The starting design was an antibody Fv whose heavy chain (HC) and light chain (LC) together covered a short stretch of helix and loop on a MoaD/ThiS family protein from a Chloroflexota bacterium.

Target: MAGSRQRGPMSGNLTVFVPIGMRPLTGGLRTVSASGATISQVIDDLESRYPGFHMSLVEEGRLKSSLTIAVNSVEQPLGLLARVPKGAEIHIIQAMAGGKC

Starting design: VH: QVQLQQPGAELVRPGASVKLSCKASGYTFTDHFMNWFKQRPDQGLEWIGRIYPGNGVTHYNQKFKDKAILTVDRSSSTAYMQLSSLTSEDSAVYYCTRAIDVDSSTYALDYWGQGTSVTVSS VL: DVVMTQTPLSLPVSLGDQASISCRSSQTLLDIDGDIALHWYLQKPGQSPKLLIYKASIRYSGVPDRFSGSGSGTDFTLKISRVEAEDLGVYFCSQEPNDDITFGGGTKLEIK

Modelled complex:
């Protein structure tokens, strides 16, 4: 169905907490709004408004191993495939020893 | 030794523009946000905005979005702020200051320029 | 927009006295990760501000231990255990919630 490419409406009104190493992409914003039903879709949405997020978060089709995603304070082992409920708070967490670029 | 060098004073006429400079040395210019502040006599500090020299991305205080334009010249390690349509309300000392990551989650402003005193007079 | 309110506006002291400066924010400065982006700066006469304390309580490099910061939520305090002449100037608190940096109006520490 060309008129609907998503499984229902994307979750909107999401809050993404940006780790300090990625704040250069947002002009220093600690949080940004986003939409998406999965973490993969959220990252695509972030990339469309803040170029560089995809490269910062994704390597070889997977979430970078130095990162953890939490949705409403619950870590998501499914990474990019994790589902995102409406109004969720998403934390992107870099490992402390991972000041790696 | 980190240094942020600013000219001491600028005298400008109402309605004109001025471009203030902030030359950085002693650190990797492209790795730190540069912030700008306005301070009028006997008043606090007003944040104008910031720029990341590594990619040129800016974020402005809404109050200043139509007043100030932040740019950088990476080859000279110099940040610039252009102020337009100057009025007497723009007479102030303007500071540039470097943000540092004081942990994995927080910036602080560890080095400040000496400030440029801008006087707008007829 | 976060408003930072400092009290007192002016604090006359004798050398050797303890000084206490208050900063109140209009919003809680602790985010969901437990980070406090509340900092203290000193601007000595004729100088630019200098970082004194970051994250409410951690002294910046080279800051004497007579300076201490405390507080959480919306209420923060800077204390100087024994004021010295070099401590004179205007003290500012600042915060960085979610985009904008906001400074308090300042507290002038001066000798009686």
């Amino acid at each position: 169905m060309a008129g609907s490419r998503q499984r229902g409406p994307m979750s909107g009104n999401l809050t993404v907490f940006v780790p300090i190493g990625m704040r250069p992409l947002t002009g220093g914003l600690r949080t940004v709004s986003a939409s998406g039903a999965t973490i993969s879709q959220v990252i695509d949405d972030l990339e469309s408004r803040y170029p560089g997020f995809h490269m910062s978060l994704v390597e070889e089709g997977r979430l970078k191993s130095s990162l953890t995603i939490a949705v409403n304070s619950v870590e998501q082992p499914l990474g990019l495939l994790a589902r995102v409920p409406k109004g969720a708070e998403i934390h992107i967490i870099q490992a402390m020893a991972g000041g790696k670029c | 030794q980190v240094q942020l060098q600013q000219p001491g004073a600028e005298l400008v006429r109402p309605g004109a523009s001025v471009k203030l400079s902030c030359k950085a040395s002693g650190y990797t210019f492209t790795d730190h946000f540069m912030n700008w502040f306005k301070q009028r006599p006997d008043q606090g500090l007003e944040w104008i905005g910031r720029i990341y020299p590594g990619n040129g991305v800016t974020h402005y205080n809404q109050k200043f979005k139509d007043k100030a334009i932040l740019t950088v010249d990476r080859s000279s390690s110099t940040a610039y702020m252009q102020l337009s349509s100057l009025t007497s309300e723009d007479s102030a000392v303007y500071y540039c200051t470097r943000a540092i990551d004081v942990d994995s989650s927080t910036y602080a402003l560890d080095y400040w320029g000496q400030g440029t005193s801008v006087t707008v007079s007829s | 927009d976060v408003v930072m309110t400092q009290t007192p506006l002016s604090l006359p002291v004798s050398l050797g006295d303890q000084a206490s400066i208050s900063c109140r924010s209009s919003q809680t400065l602790l985010d969901i990760d437990g980070d406090i982006a509340l900092h203290w700066y000193l601007q000595k006469p004729g100088q630019s501000p200098k970082l004194l304390i970051y994250k409410a309580s951690i002294r910046y490099s080279g800051v004497p231990d007579r300076f201490s910061g405390s507080g959480s939520g919306t209420d923060f305090t800077l204390k100087i255990s024994r004021v010295e002449a070099e401590d004179l100037g205007v003290y500012f608190c600042s915060q960085e919630p979610n985009d904008d940096i906001t400074f308090g109006g300042g507290t002038k520490l001066e000798i009686k």

All structures and binding effects described here were computed, and none was measured. Numbering runs sequentially along each chain, and residues without an HC or LC label belong to the target.

The HC lay over Ile20, Arg23 and Pro24 in the helix and the adjoining Gly27–Leu29 loop, making several hydrogen bonds to the target backbone. The LC reached Phe17, Leu29, Arg30 and His91.

The first design was HC Phe33Gly/LC Asp31Glu. The phenylalanine had rested against Arg23, Pro24, Gly27 and Gly28, and the aspartate had formed a salt bridge with Arg30. The calculation strongly disfavored the pair, and no reliable pose emerged. Glutamate kept the charge, so losing the broad aromatic surface seemed the likelier cause, though neither substitution was tested alone.

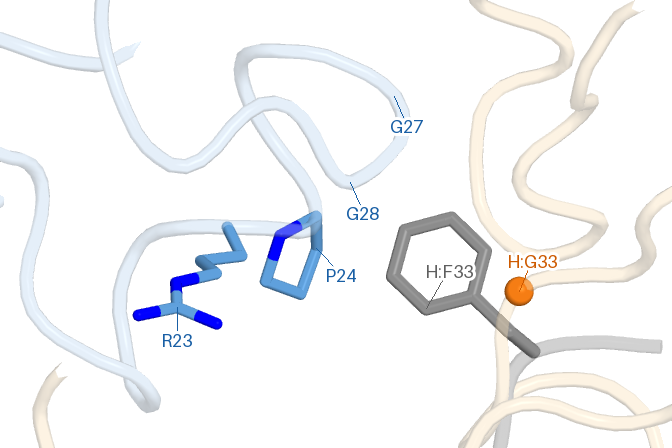
HC Phe33Gly beside Arg23, Pro24, Gly27 and Gly28, with the old side chain gray, the new orange and target residues blue. Dashes in these pictures mark polar contacts in a single prediction; some don't hold up in repeat predictions, and the text doesn't count them.

HC Arg50Pro/LC Ile32Leu replaced a hydrogen-bond donor to the Gly27 backbone and a side chain touching Phe17 and His91. This design was heavily disfavored and could not be placed with confidence. Proline cannot donate that bond and may also have distorted the antibody's strand.

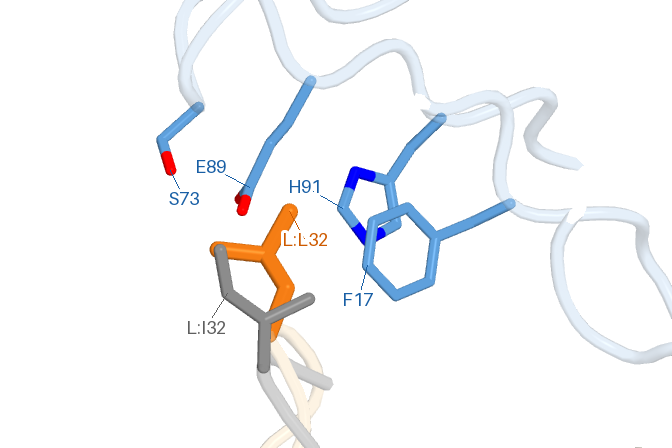
LC Ile32Leu with Phe17, Ser73, Glu89 and His91.

HC Arg50Tyr/LC Asn98Pro changed the same arginine, along with an asparagine that had no consistent contact. It too was strongly disfavored, leaving the binding geometry uncertain. Two such results suggested that the arginine's bond to Gly27 mattered, although both designs also introduced a proline.

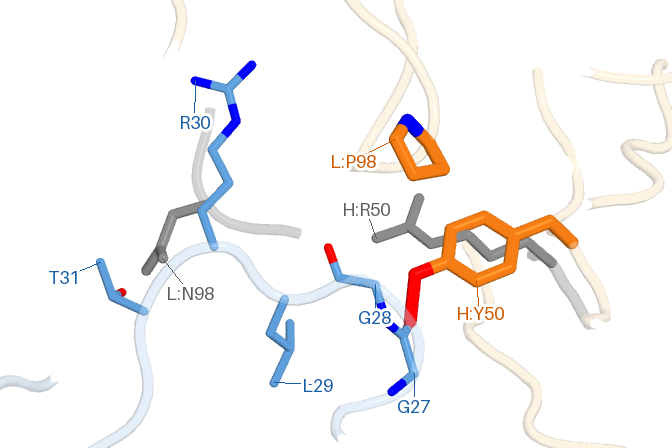
HC Arg50Tyr/LC Asn98Pro near the Gly27–Thr31 stretch.

In HC Asp103Trp/LC Ile32Val, the aspartate had only grazed Ile20, while the isoleucine had met Phe17 and His91. The calculation favored this design, which became the current lead. Tryptophan settled on Gly21, and valine touched Phe17 and Arg30. HC Val57 gained Thr26 and HC Tyr107 bonded to the Gly28 backbone, while some HC contacts with Ile20 and Arg23 lapsed. Glycine leaves backbone exposed, plausibly a good surface for a flat ring.

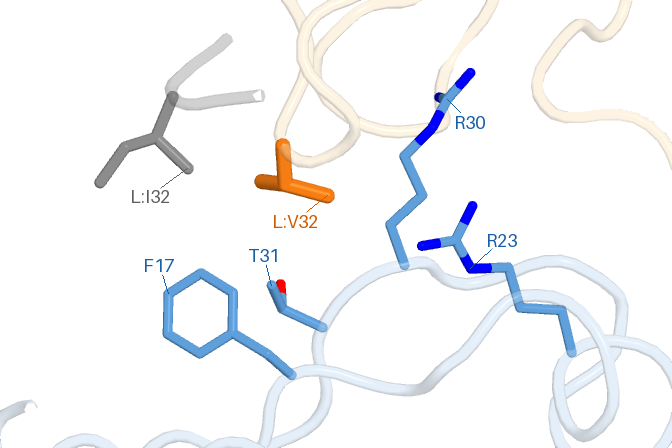
LC Ile32Val with Phe17, Arg23, Arg30 and Thr31, the old binder overlaid on the new pose.

Next came HC Val102Phe/Trp103His, replacing a valine at the edge of Ile20 and Pro24 and the tryptophan on Gly21. The calculation was essentially indifferent, and the lead stood. Phenylalanine packed against Pro24, whereas histidine only brushed Ile20, so a gain may have offset a loss.

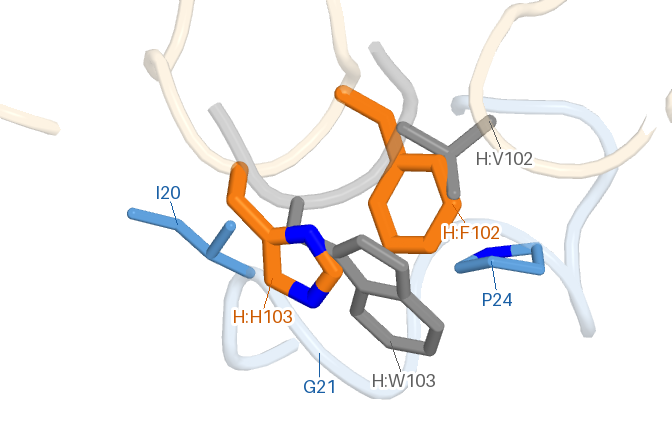
HC Val102Phe/Trp103His near Ile20, Gly21 and Pro24.

HC Trp103Ala/LC Asp33Asn altered the ring on Gly21 and an aspartate that, in the current lead, paired with both Arg23 and Arg30. The result was disfavored. Neither new residue held a contact, and other packing on Thr26 and Arg30 disappeared. Asparagine resembles aspartate in shape but lacks its charge, so lost attraction and lost bulk could each have contributed.

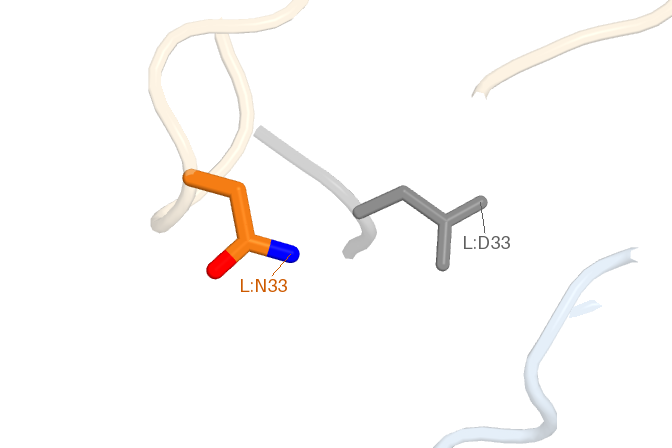
LC Asp33Asn, the old binder overlaid on the new pose, with no target residue close enough to draw.

HC Trp103Tyr/LC Val32Met exchanged the same ring and the valine against Phe17 and Arg30. The calculation disfavored it by a wide margin. Yet tyrosine reached Ile20, Gly21, Pro24, Gly98 and Gly99, and methionine kept the valine's partners. LC Asp31 stopped packing on Arg30, but the contacts did not explain so large a drop.

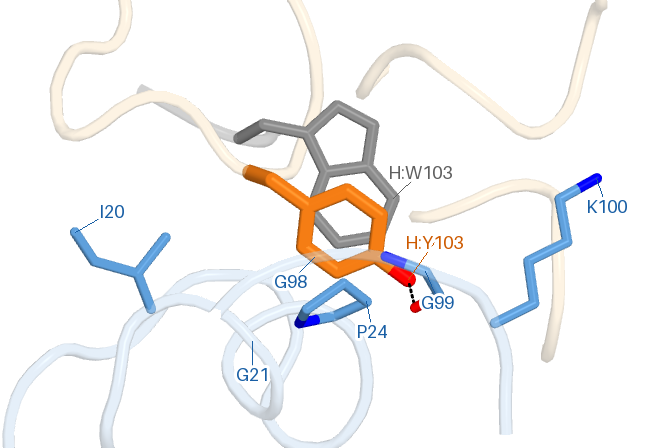
HC Trp103Tyr among Ile20, Gly21, Pro24 and Gly98–Lys100.

HC His59Val/Tyr107Asp involved a histidine on Leu29 and a tyrosine that bonded to Gly28 and lay against Gly28 and Arg30. This combination was disfavored. Valine kept Leu29 and added Gly27, but aspartate scarcely reached Arg30, and LC Asp33 lost its salt bridge there. An extra acid apparently could not replace the tyrosine's packing and backbone bond.

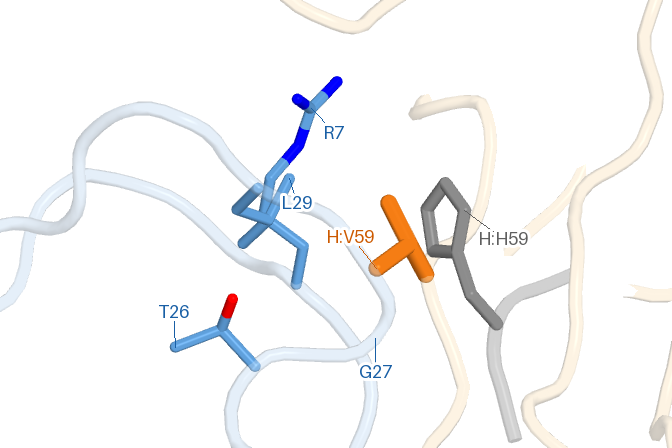
HC His59Val with Arg7, Thr26, Gly27 and Leu29.

HC Trp103Asp/LC Glu96Asp returned the residue on Gly21 to its original identity and shortened a glutamate that held Arg30 by a salt bridge and a backbone hydrogen bond. The calculation disfavored the change. LC Asp96 preserved both interactions, but HC Asp103 found no steady partner. The HC regained its early Ile20 and Arg23 contacts and gave up the newer ones at Thr26 and Gly28, suggesting that tryptophan had influenced how the whole chain sat.

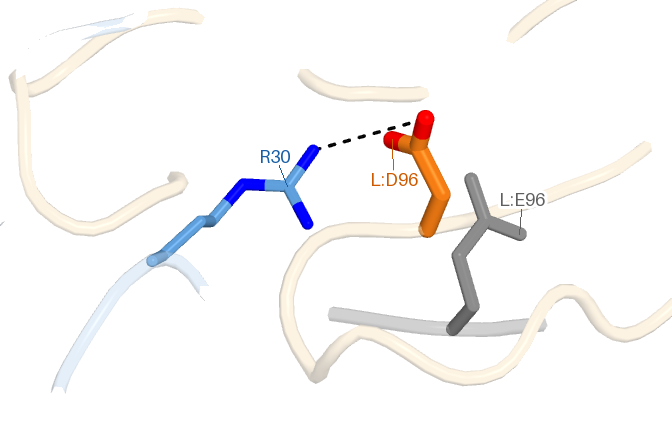
LC Glu96Asp beside Arg30.

LC Glu96Asp/Pro97Ala shortened that glutamate again and replaced a proline on the fringe of Arg30. This design was favored and became the current lead. Aspartate kept both links to Arg30, alanine stayed marginal, and HC Ser105 lost a backbone bond to Arg30. The contacts offered no clear reason for the gain, though the loop may have fitted more easily. The result also pointed to tryptophan removal as the previous design's likely weakness.

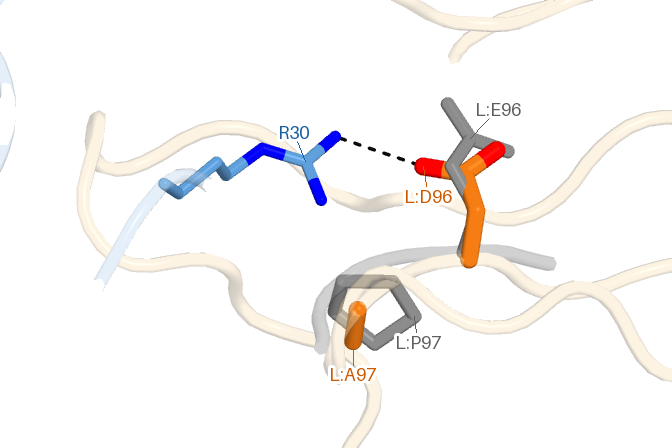
LC Glu96Asp/Pro97Ala beside Arg30.

HC Trp103Ser/LC Asp31Leu took away the ring on Gly21 and an acid that both packed and paired with Arg30. It was sharply disfavored by the calculation. The pose shifted, with serine skimming Ile20, Gly98 and Gly99, and the Thr26 contact and the bond to Gly28 were lost. Leucine still touched Arg30 but could not balance its charge, which probably added to the cost.

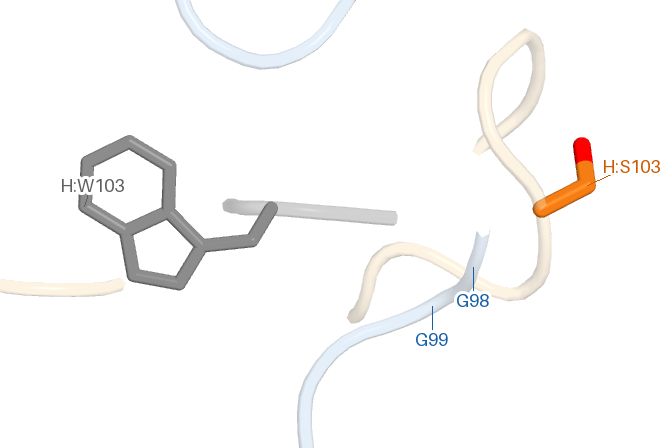
HC Trp103Ser with Gly98 and Gly99, the old binder overlaid on the new pose.

In HC Asn55Val/Ser104Met, the asparagine had hydrogen-bonded to the Pro24 backbone, and the serine had been just within reach of Ile20. The calculation strongly disfavored this design. The binder moved, valine made no lasting contact, and methionine stayed peripheral. Valine's side chain cannot donate a hydrogen bond, making that loss a plausible cause.

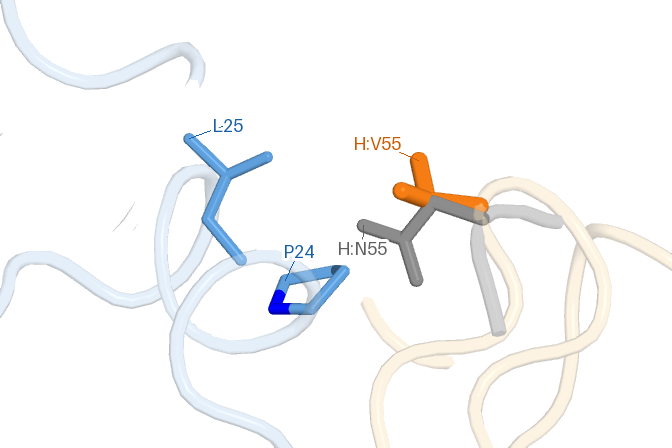
HC Asn55Val near Pro24 and Leu25.

HC Asp101Asn/Val102Ile changed an aspartate now without a steady partner and a valine that had come to rest on Pro24. The pair was favored, giving a new current lead. Asparagine remained out of contact, isoleucine stayed on Pro24, and HC Trp103 no longer packed on Gly21. Fuller coverage of the proline or removal of an unpaired charge might have helped, but the two could not be separated.

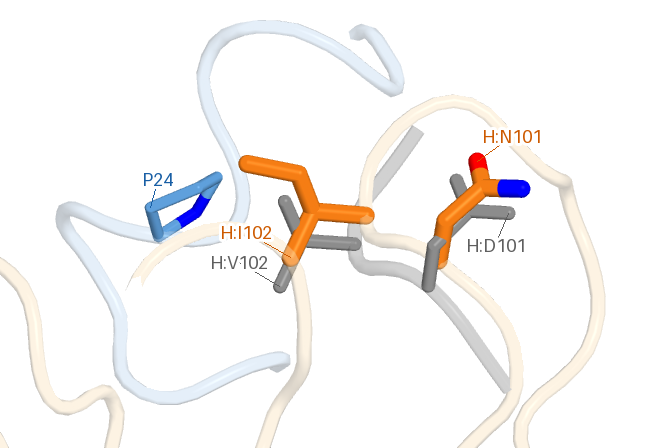
HC Asp101Asn/Val102Ile with Pro24.

HC Val57Lys/LC Asp99Ser replaced a valine on Thr26 and Gly27 and an aspartate that touched Leu29 and gripped Arg30 through packing, charge and a backbone bond. The calculation showed no real preference, so the lead was kept. Lysine retained the valine's contacts and reached Tyr50. Serine lost the salt bridge but kept Leu29 and the bond, while HC Ser105 and LC Ala97 gained backbone bonds to Arg30, perhaps in compensation.

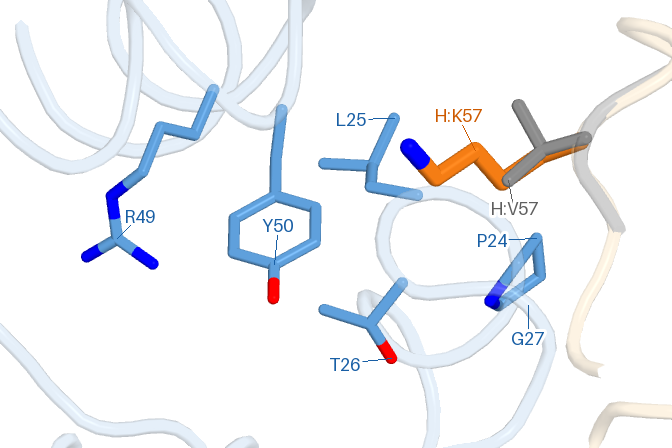
HC Val57Lys with Pro24–Gly27, Arg49 and Tyr50.

HC Ser104Leu/LC Asp33His altered the serine bordering Ile20 and the acid bridging Arg23 and Arg30. Strongly disfavored, it yielded no dependable pose. Histidine could not supply a negative charge between the arginines, although added bulk at HC position 104 may also have interfered.

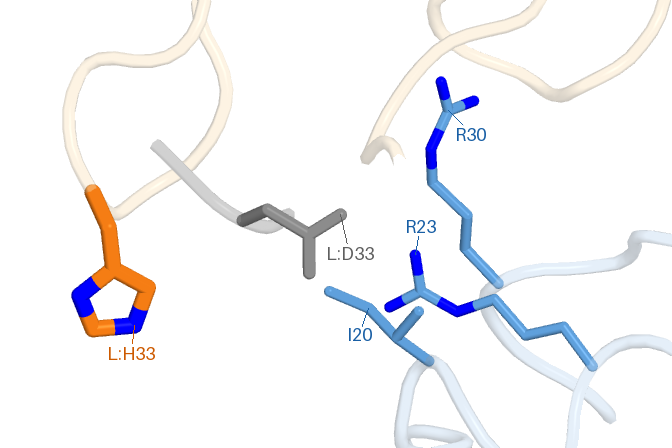
LC Asp33His with Ile20, Arg23 and Arg30, the variant overlaid on the earlier design's pose.

With HC Tyr52Gln/Thr58Asn, a tyrosine on Pro24 and a threonine brushing Gly27 were exchanged. The calculation disfavored the design. Glutamine still met Pro24, asparagine lost touch, and LC Asp99 gained a bond to the Thr31 backbone. Aromatic rings stack well on proline, so glutamine was probably a poorer partner.

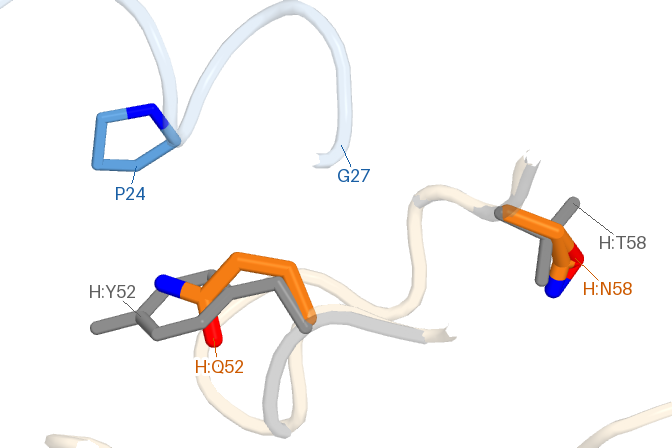
HC Tyr52Gln/Thr58Asn near Pro24 and Gly27, the old binder overlaid on the new pose.

LC Asp31Gly/Asp33Ile replaced two acids, both paired with Arg30 and the second also with Arg23. This was heavily disfavored by the calculation. The antibody adopted a different pose, in which glycine hardly met Arg30 and isoleucine held no contact. These charges had probably helped to orient the binder.

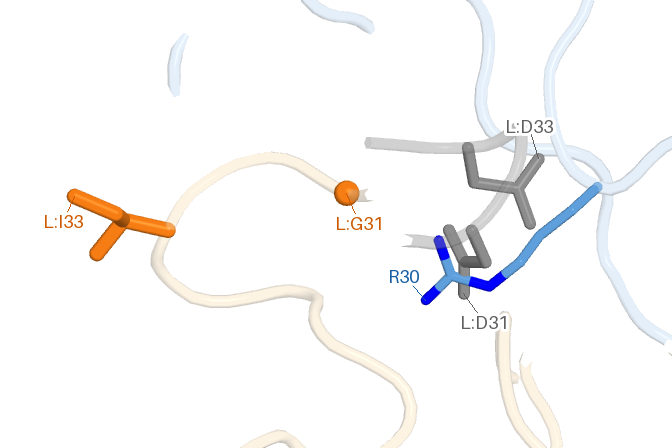
LC Asp31Gly/Asp33Ile with Arg30, the old binder overlaid on the new pose.

The best design overall carried HC Asp101Asn/Val102Ile/Asp103Trp and LC Ile32Val/Glu96Asp/Pro97Ala. The calculation favored it greatly over the start and predicted its interface with confidence.

Final design: VH: QVQLQQPGAELVRPGASVKLSCKASGYTFTDHFMNWFKQRPDQGLEWIGRIYPGNGVTHYNQKFKDKAILTVDRSSSTAYMQLSSLTSEDSAVYYCTRAINIWSSTYALDYWGQGTSVTVSS VL: DVVMTQTPLSLPVSLGDQASISCRSSQTLLDVDGDIALHWYLQKPGQSPKLLIYKASIRYSGVPDRFSGSGSGTDFTLKISRVEAEDLGVYFCSQDANDDITFGGGTKLEIK

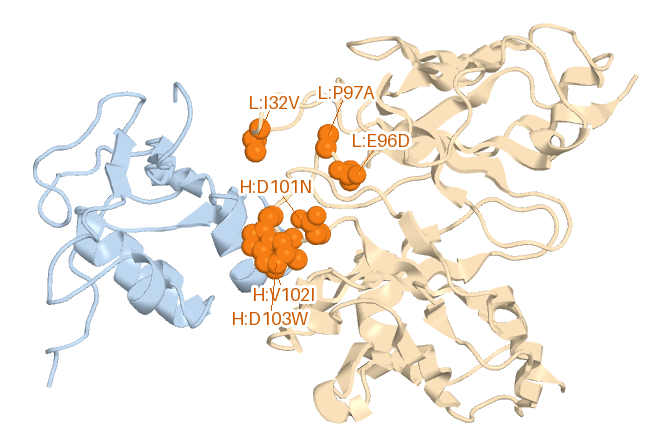
The final complex, with the target pale blue, the binder pale orange and side chains that differ from the start as orange spheres.

Since substitutions came in pairs, the preferences at single positions remained inferences. The predictions favored acids around Arg30 and Arg23, supplied by LC Asp31, Asp33, Asp96 and Asp99, of which the last appeared replaceable. Over Pro24 and the Gly27–Gly28 loop they favored rings and nonpolar packing from HC Phe33, Tyr52, Ile102 and Tyr107. The exposed backbone of those same target residues suited hydrogen-bonding side chains, namely HC Arg50, Asn55 and Tyr107. Compact LC Val32 suited Phe17, and tryptophan was the best-supported choice at HC position 103, even without a lasting Gly21 contact.

The changes to avoid, by these predictions, were neutralizing LC Asp31 or Asp33, stripping the aromatic cover, and removing the HC's hydrogen bonds to the target backbone, with some suspicion also falling on bulk at HC position 104.